# Swapping side chains in a minibinder for a response regulator

The target is a response regulator from the bacterial family Xanthomonadaceae, or possibly one domain of it. Its site combines a hydrophobic helical patch with acidic edges and a neighboring loop.

Target sequence: MKAQLLFVDDEEALRSLMAEALADHGYEVTTAPNGREALLLLRSKRRFVIVITDFSMPEGVSGLDVIMEATRAQPEARLVVASGLSRSQLPPFPPAVTFVPKPYRLEQLVAAIEHGVPRDPHGIAPSGR

Starting binder: MPELTLSEAIELFWRAKELVRRGRFDPREAEIFRRAGRRLGDPEAERELLRGFERLLREAEAQ

Modelled complex:
């Protein structure tokens, strides 16, 4: 039984590459090309254990909107935000959201989703190495 | 041996995006890379597109 993963990014090439790469790492990957489509998936009967979203997306629905909806509709999901902005440039996120800087290598993203901060109140960042 | 891995293809994506941001690479050429994802049903065509894309990036980086 493969972990269900939602990958949200507006760059079609990145979505295709990441869907294939994450599937090779044992995930069942669903992609969304924008925040609006991501919200529809998050509100569906689909259950995701991991949600990865770009922060800066055009068309008015940001990665923050996606994270807030995932917190509500997918309460067991690990949440990852990828951004080219520094954390000081980003709004506050709910606890346990993991940041990955863009540009990222595949290995960095995989490490983030496998060692991400749990969503419980004792969320402790995994040891690095 | 000259075949690109997924990790290398992801690196090419980021290199192209940065060059486009700097105005050193035509966004239309980056669209070729995006269209390769839509052709994943033909592995040889995908490899050919990715190799051509890498060459274009190297040329742009050399400018």

All structures and outcomes here are computational predictions, not assay results. Swaps always refer to the three-helix binder, and each trial is compared with the baseline, the best design so far.

## Trial 1

Q: Binder A30, in helix 2, has no steady target contact. True or false: A30->S would boost predicted affinity.

A: False; it stays about level. Serine makes no steady contact either, although binder S7 now rests against target L106.

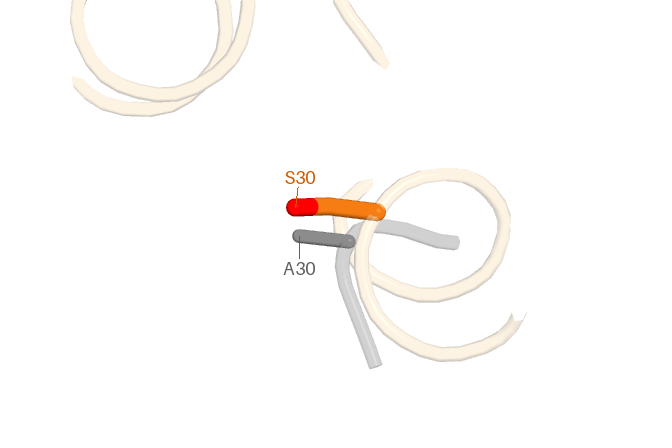
A30->S, old side chain gray and new orange, with no target residue (otherwise blue) near enough to draw. Dashes in these pictures mark polar contacts in a single prediction; only those that persist from model to model count as bonds in the text.

## Trial 2

Q: Binder S7, in helix 1, grazes target L106 and E107. Would S7->A be a gain or a loss for predicted binding?

A: Neither one. Alanine settles against target L106, apparently too small a contact to matter.

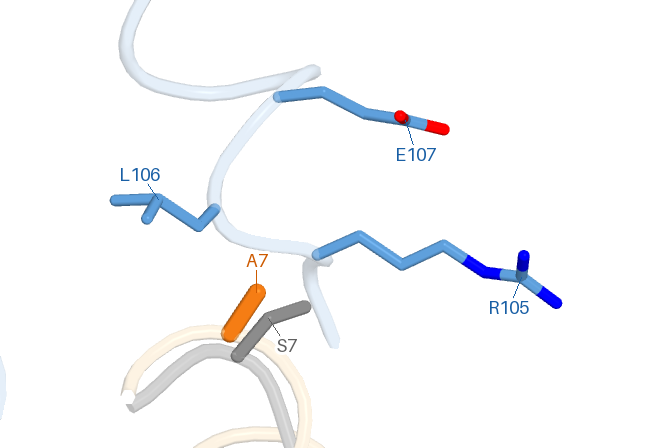
S7->A beside target R105, L106 and E107.

## Trial 3

Q: In helix 1, binder L6 touches target E20 and A21, while binder I10 meets target L17, M18 and L106. Helix 2's R38 has no steady partner. How does L6->K + I10->F + R38->S fare?

A: It is predicted to fare worse, with no reliable bound position. Added charge or bulk may disrupt the hydrophobic fit.

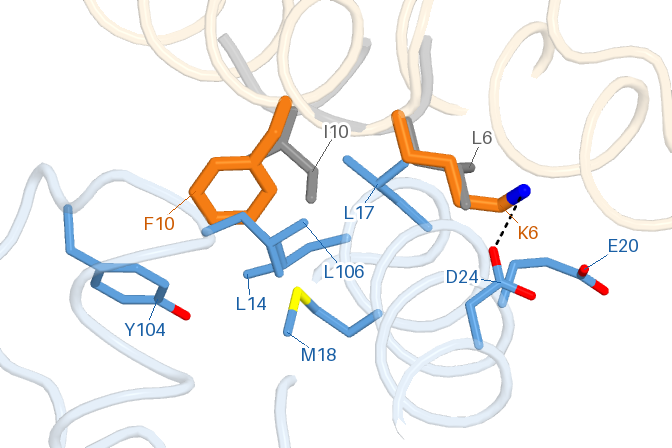
I10->F + L6->K with target L17, M18, E20 and L106.

## Trial 4

Q: Binder I10 sits on the hydrophobic patch, helix 1's K17 forms a salt bridge with target E11, and helix 2's F33 lacks steady target contact. True or false: I10->F + K17->A + F33->I would boost predicted affinity.

A: False; it goes down, and the binder's placement becomes uncertain. Crowding at the patch or losing the salt bridge could contribute.

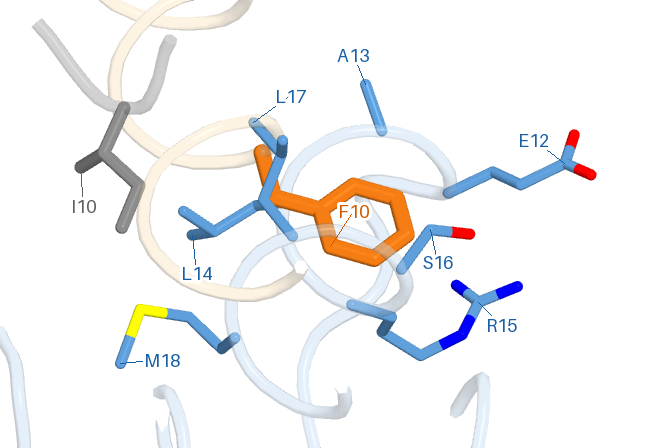
I10->F, overlaid on the earlier pose, near target L14, L17 and M18.

## Trial 5

Q: Along helix 1 from I10, binder F13 covers target E11, A13 and L14. Binder W14 meets target L14, K102, P103 and Y104, hydrogen-bonding to the last one's backbone. Would I10->M + F13->Y + W14->M be a gain or a loss?

A: A predicted loss, with no dependable pose. Flexible methionines may fill the site less snugly, though no swap is tested separately.

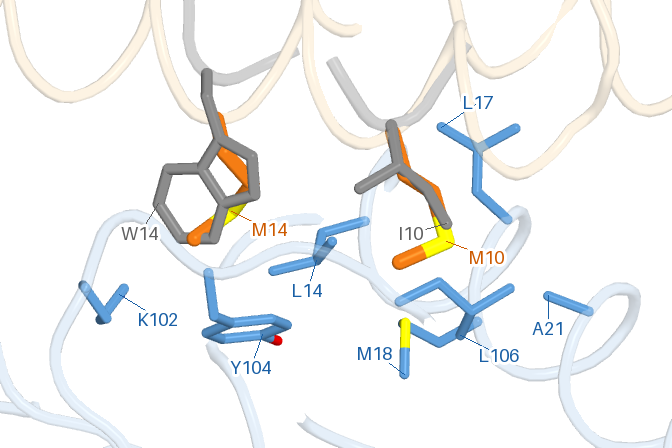
W14->M + I10->M with target L14, M18 and Y104.

## Trial 6

Q: Binder S7 skims target L106, while binder F13 and W14 share target L14. How does S7->I + F13->Y + W14->M compare with the baseline?

A: Predicted binding is worse, and no convincing complex emerges. The F13->Y + W14->M pair recurs from trial 5, making it a plausible cause.

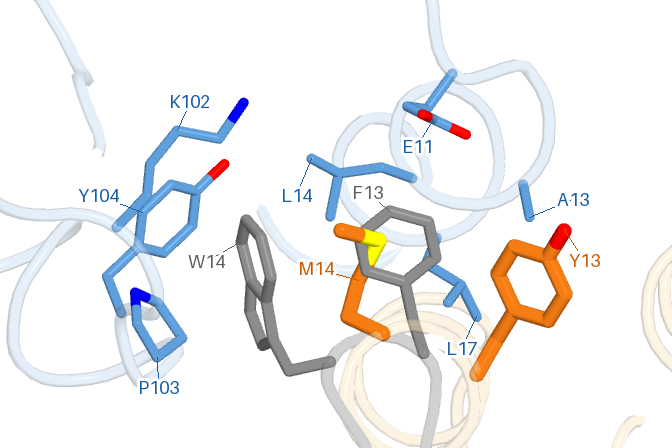
W14->M + F13->Y, overlaid on the earlier pose, near target E11, L14 and P103.

## Trial 7

Q: Binder F13 and W14 lie against target L14; helix 2's G37 has no lasting contact. True or false: F13->P + W14->F + G37->N would raise predicted affinity.

A: False; it falls, leaving the pose unresolved. Proline lacks the backbone hydrogen that helices use for bonding, so it may distort helix 1.

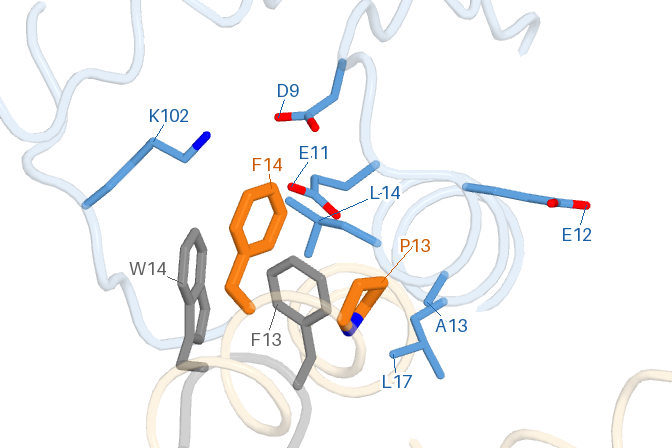
W14->F + F13->P, overlaid on the earlier pose, near target E11, L14 and K102.

## Trial 8

Q: The binder's own E11, in helix 1, has no steady partner. Would E11->D be a gain or a loss for predicted binding?

A: Neither one. Aspartate forms a salt bridge with target R105, but competition from water may leave little net benefit.

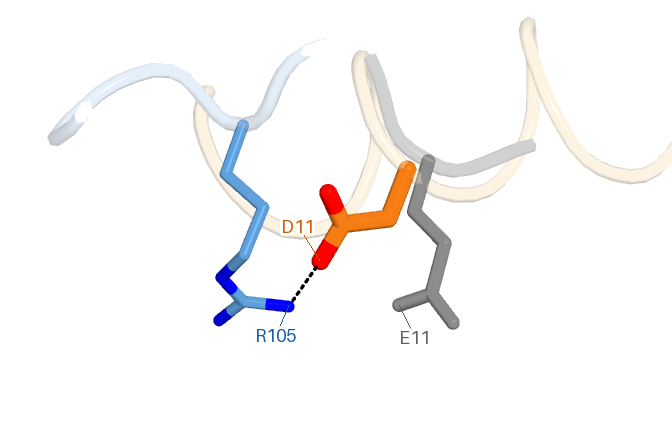
E11->D beside target R105.

## Trial 9

Q: Binder F13 and K17 both engage target E11, while binder R38 is unpartnered. How does F13->M + K17->H + R38->Y fare?

A: It fares worse in the prediction and cannot be placed reliably. Histidine, shorter and mostly uncharged, probably replaces lysine poorly, though losing the phenyl ring may also matter.

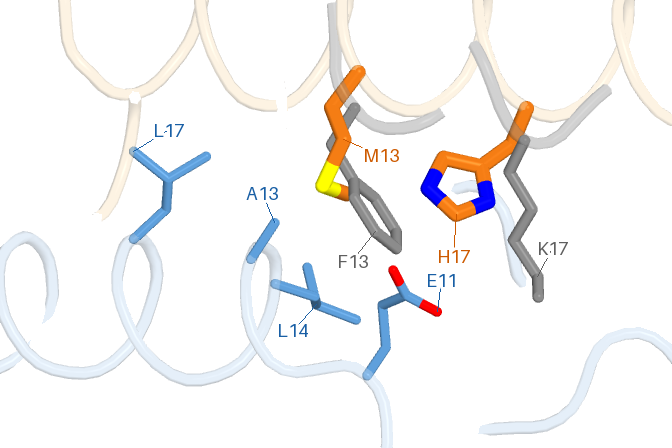
F13->M + K17->H with target E11, A13 and L14.

## Trial 10

Q: Binder W14 meets the target's K102–Y104 loop, binder K17 pairs with target E11, and helix 3's E61 has no steady contact. True or false: W14->F + K17->A + E61->Q would boost predicted affinity.

A: False; it goes down, with no trustworthy pose. The new side chains can supply neither the loop hydrogen bond nor the salt bridge, but their separate costs are unknown.

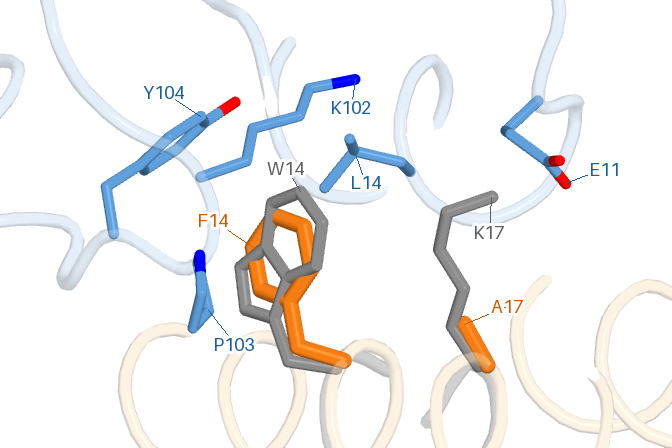
W14->F + K17->A with target E11, K102 and Y104.

## Trial 11

Q: Binder S7, W14 and K17 reach target L106, Y104 and E11, respectively. Would S7->A + W14->F + K17->I be a gain or a loss?

A: A predicted loss, again without a clear placement. S7->A is neutral alone, which points toward the other swaps or the combination.

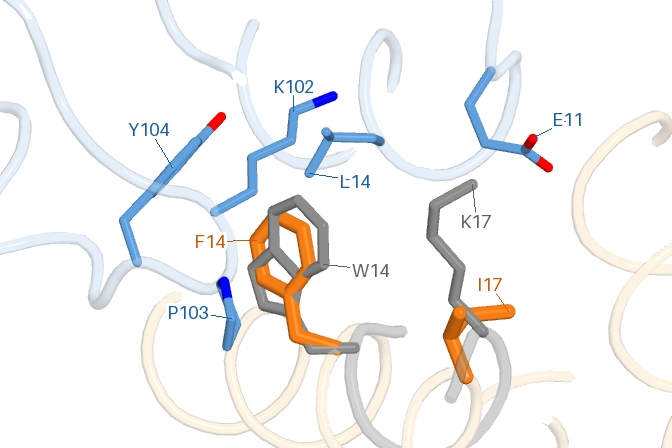
W14->F + K17->I with target E11, L14 and P103.

## Trial 12

Q: Binder L6, I10 and F13 track along a target helix, touching its A21, L17 and A13, respectively. How does L6->G + I10->L + F13->H fare?

A: It is predicted to fare about equally, in a shifted pose. Glycine only brushes the target, but leucine extends the packing to target Y104 and R105, and histidine hydrogen-bonds to target E11. These changes may offset one another.

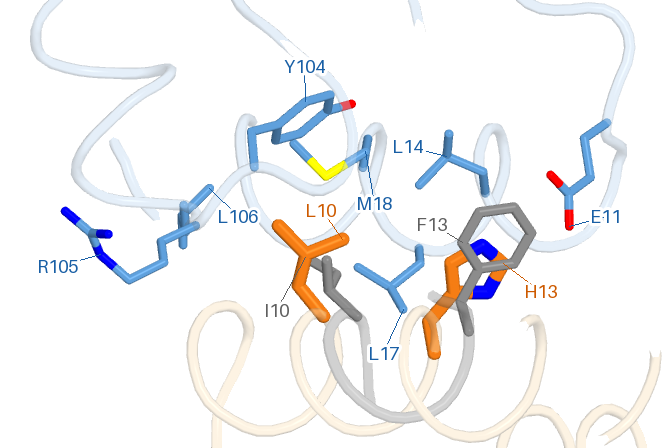
I10->L + F13->H with target E11, L17, Y104 and R105.

## Trial 13

Q: Binder A9, in helix 1, rests on target L17. True or false: A9->I would raise predicted affinity.

A: False; it stays about level. Isoleucine keeps that contact, and binder F13 and L49 now reach target L17 too. The extra packing brings no evident benefit.

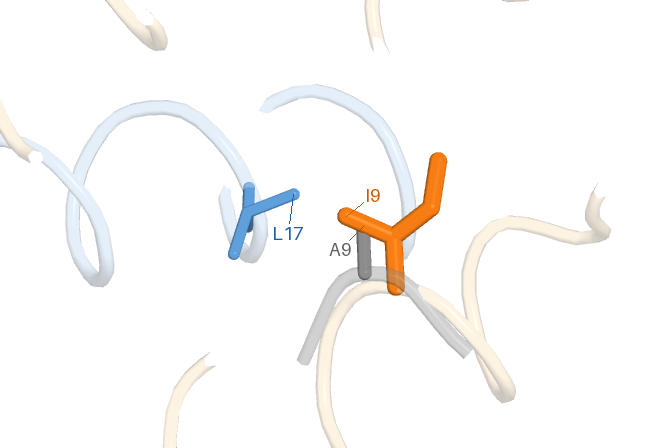
A9->I beside target L17.

## Trial 14

Q: Binder R38 holds no steady contact. Would the charge reversal R38->E be a gain or a loss for predicted binding?

A: Neither one. Glutamate lies near the similarly charged target E12, while binder S7 settles onto target L106. Water may screen the repulsion.

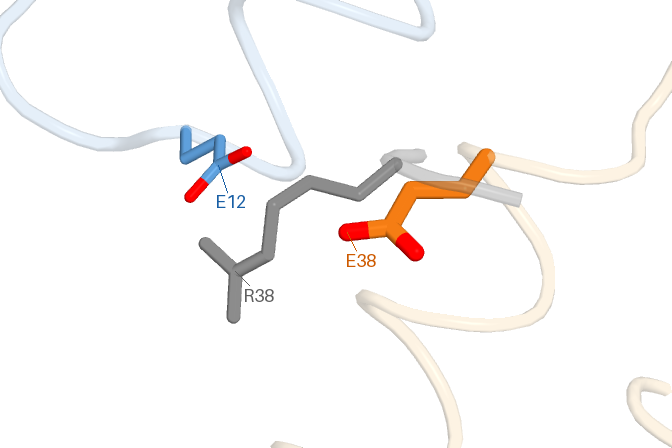
R38->E beside target E12.

## Trial 15

Q: Binder F13 and K17 converge on target E11, while binder R38 is free. How does F13->I + K17->R + R38->L compare with the baseline?

A: Modelled binding is worse, and the pose is uncertain. Keeping a positive charge is not enough here; isoleucine may substitute poorly for a flat ring, or arginine may fit differently.

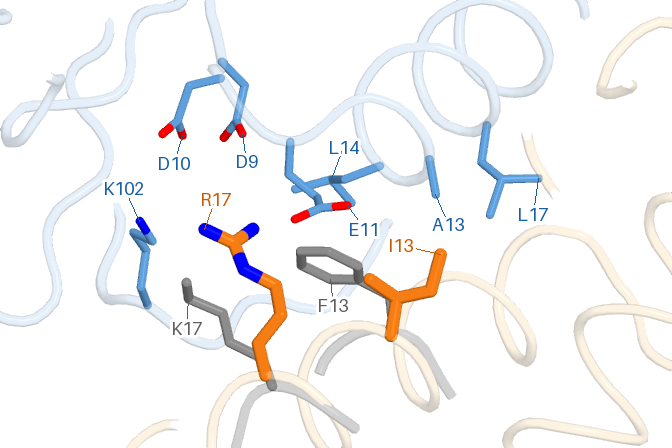
F13->I + K17->R with target E11, A13 and L14.

## Trial 16

Q: Binder F13 covers target E11, A13 and L14, and helix 2's R34 touches target E12 and A13. Binder loop residue L40 has no steady partner. True or false: F13->W + R34->V + L40->D would boost predicted affinity.

A: False; it stays about level as the pose shifts. Tryptophan and valine reach target L17, which binder A9 loses. Binder E11 and R38 bond with target R105 and S16, respectively, but binder K17 approaches the positive target K102. Gains and costs plausibly cancel.

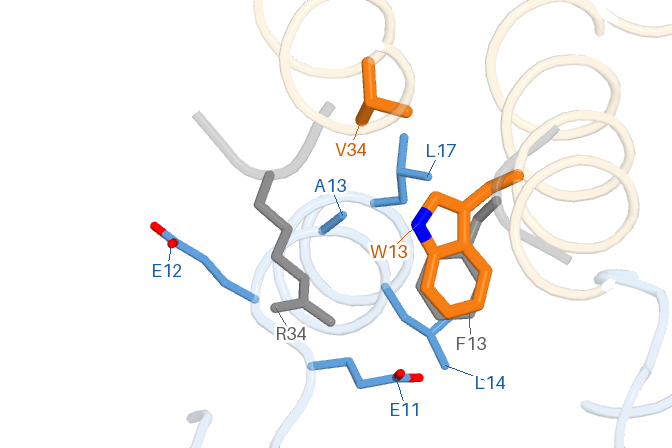
F13->W + R34->V with target E12, A13 and L17.

## Trial 17

Q: Binder W14 lies against the target loop and hydrogen-bonds to its Y104. The binder's D42, in a loop, and E48, in helix 3, lack steady contacts. Would W14->F + D42->N + E48->Q be a gain or a loss?

A: A large predicted gain, and all three swaps enter the baseline. Phenylalanine preserves the packing without the hydrogen bond. Binder N42 hydrogen-bonds to target E20, binder Q48 touches target S16, and binder R55 forms a salt bridge with target E12.

Removing two negative charges probably eases the approach to this acidic surface. No swap earns individual credit, however, and W14->F also appears in three losing combinations.

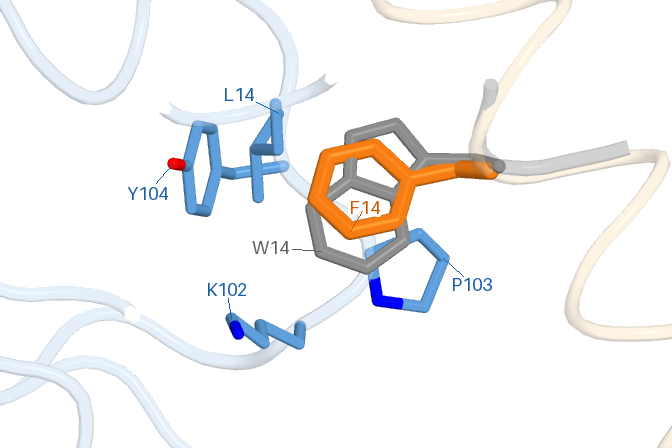
W14->F with target L14, K102, P103 and Y104.

## Trial 18

Q: Binder S7 now touches target L106 and hydrogen-bonds to target E107. Binder E11 pairs with target R105, and binder F13 covers target E11, A13 and L14. How does S7->A + E11->D + F13->H fare?

A: It is predicted to fare far worse, so the baseline stays. Aspartate keeps the salt bridge, but alanine loses the hydrogen bond. Histidine bonds to target E11 while giving up target A13. Each swap is tolerated in an earlier trial, so context seems important; the contacts do not fully explain so large a drop.

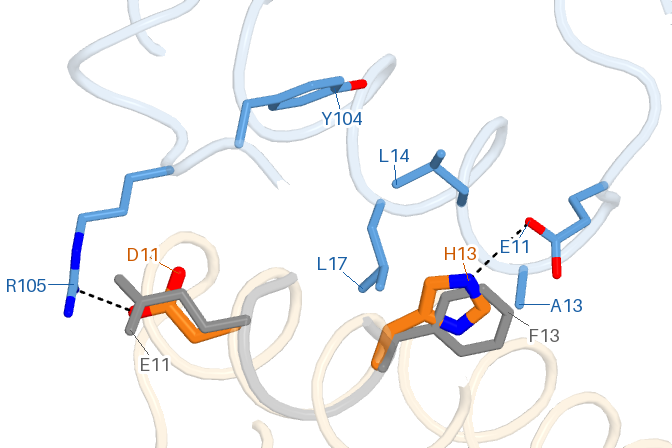
F13->H + E11->D with target E11, A13, L14 and R105.

## Trial 19

Q: Binder G52, in helix 3, only grazes target A13. True or false: G52->F would boost predicted affinity.

A: True, it goes up, and the swap is kept. The ring lies against target E11 and A13, probably filling space that glycine leaves empty. Binder R55 moves its salt bridge from target E12 to target E11, and binder N42 adds packing against target E20.

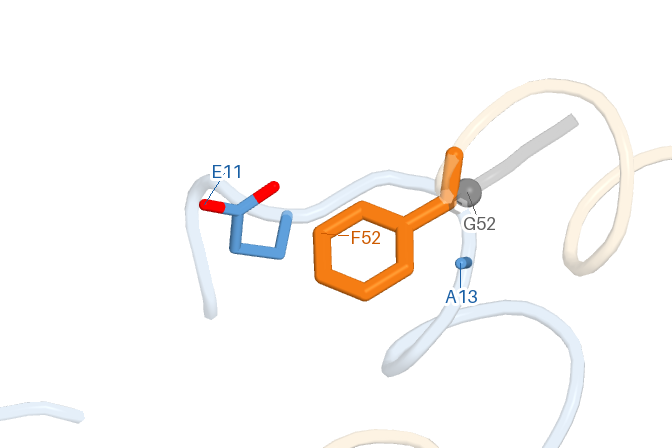
G52->F beside target E11 and A13.

## What this target wants

The best design carries W14->F + D42->N + E48->Q + G52->F and is predicted to bind far better than the start, with a confidently modelled interface.

Final binder: MPELTLSEAIELFFRAKELVRRGRFDPREAEIFRRAGRRLGNPEAERQLLRFFERLLREAEAQ

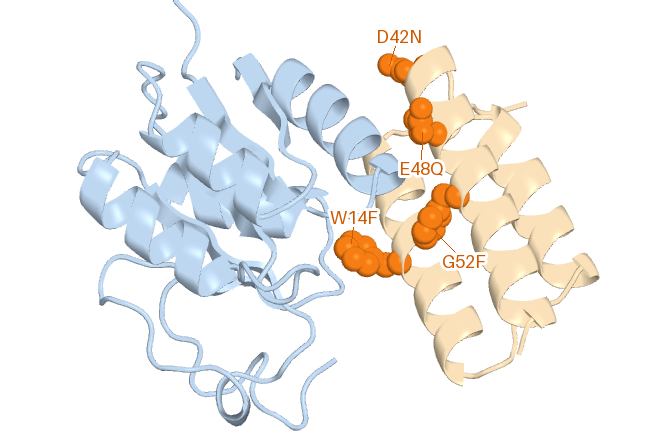
The final complex, target pale blue and binder pale orange, with side chains changed from the start as orange spheres.

The predictions favor a hydrophobic face on helix 1. Binder L6, A9 and I10 cover the patch around target L17, M18, A21 and L106, while rings at binder positions 13 and 14 meet target L14 and the adjoining loops. At the edge, binder S7 offers a hydrogen bond to target E107.

Along the acidic side, the predictions favor neutral amides at binder positions 42 and 48, tested only together with W14->F. They also favor phenylalanine at binder position 52, the only improvement isolated to one swap. Binder K17 and R55 supply positive partners for target E11.

The predictions argue against replacing binder K17, putting phenylalanine at position 10, or removing the ring at 13 or 14. Every such variant loses, although each carries other swaps too. They also disfavor combining S7->A + E11->D + F13->H, a reminder that swaps tolerated in one setting may be costly in another.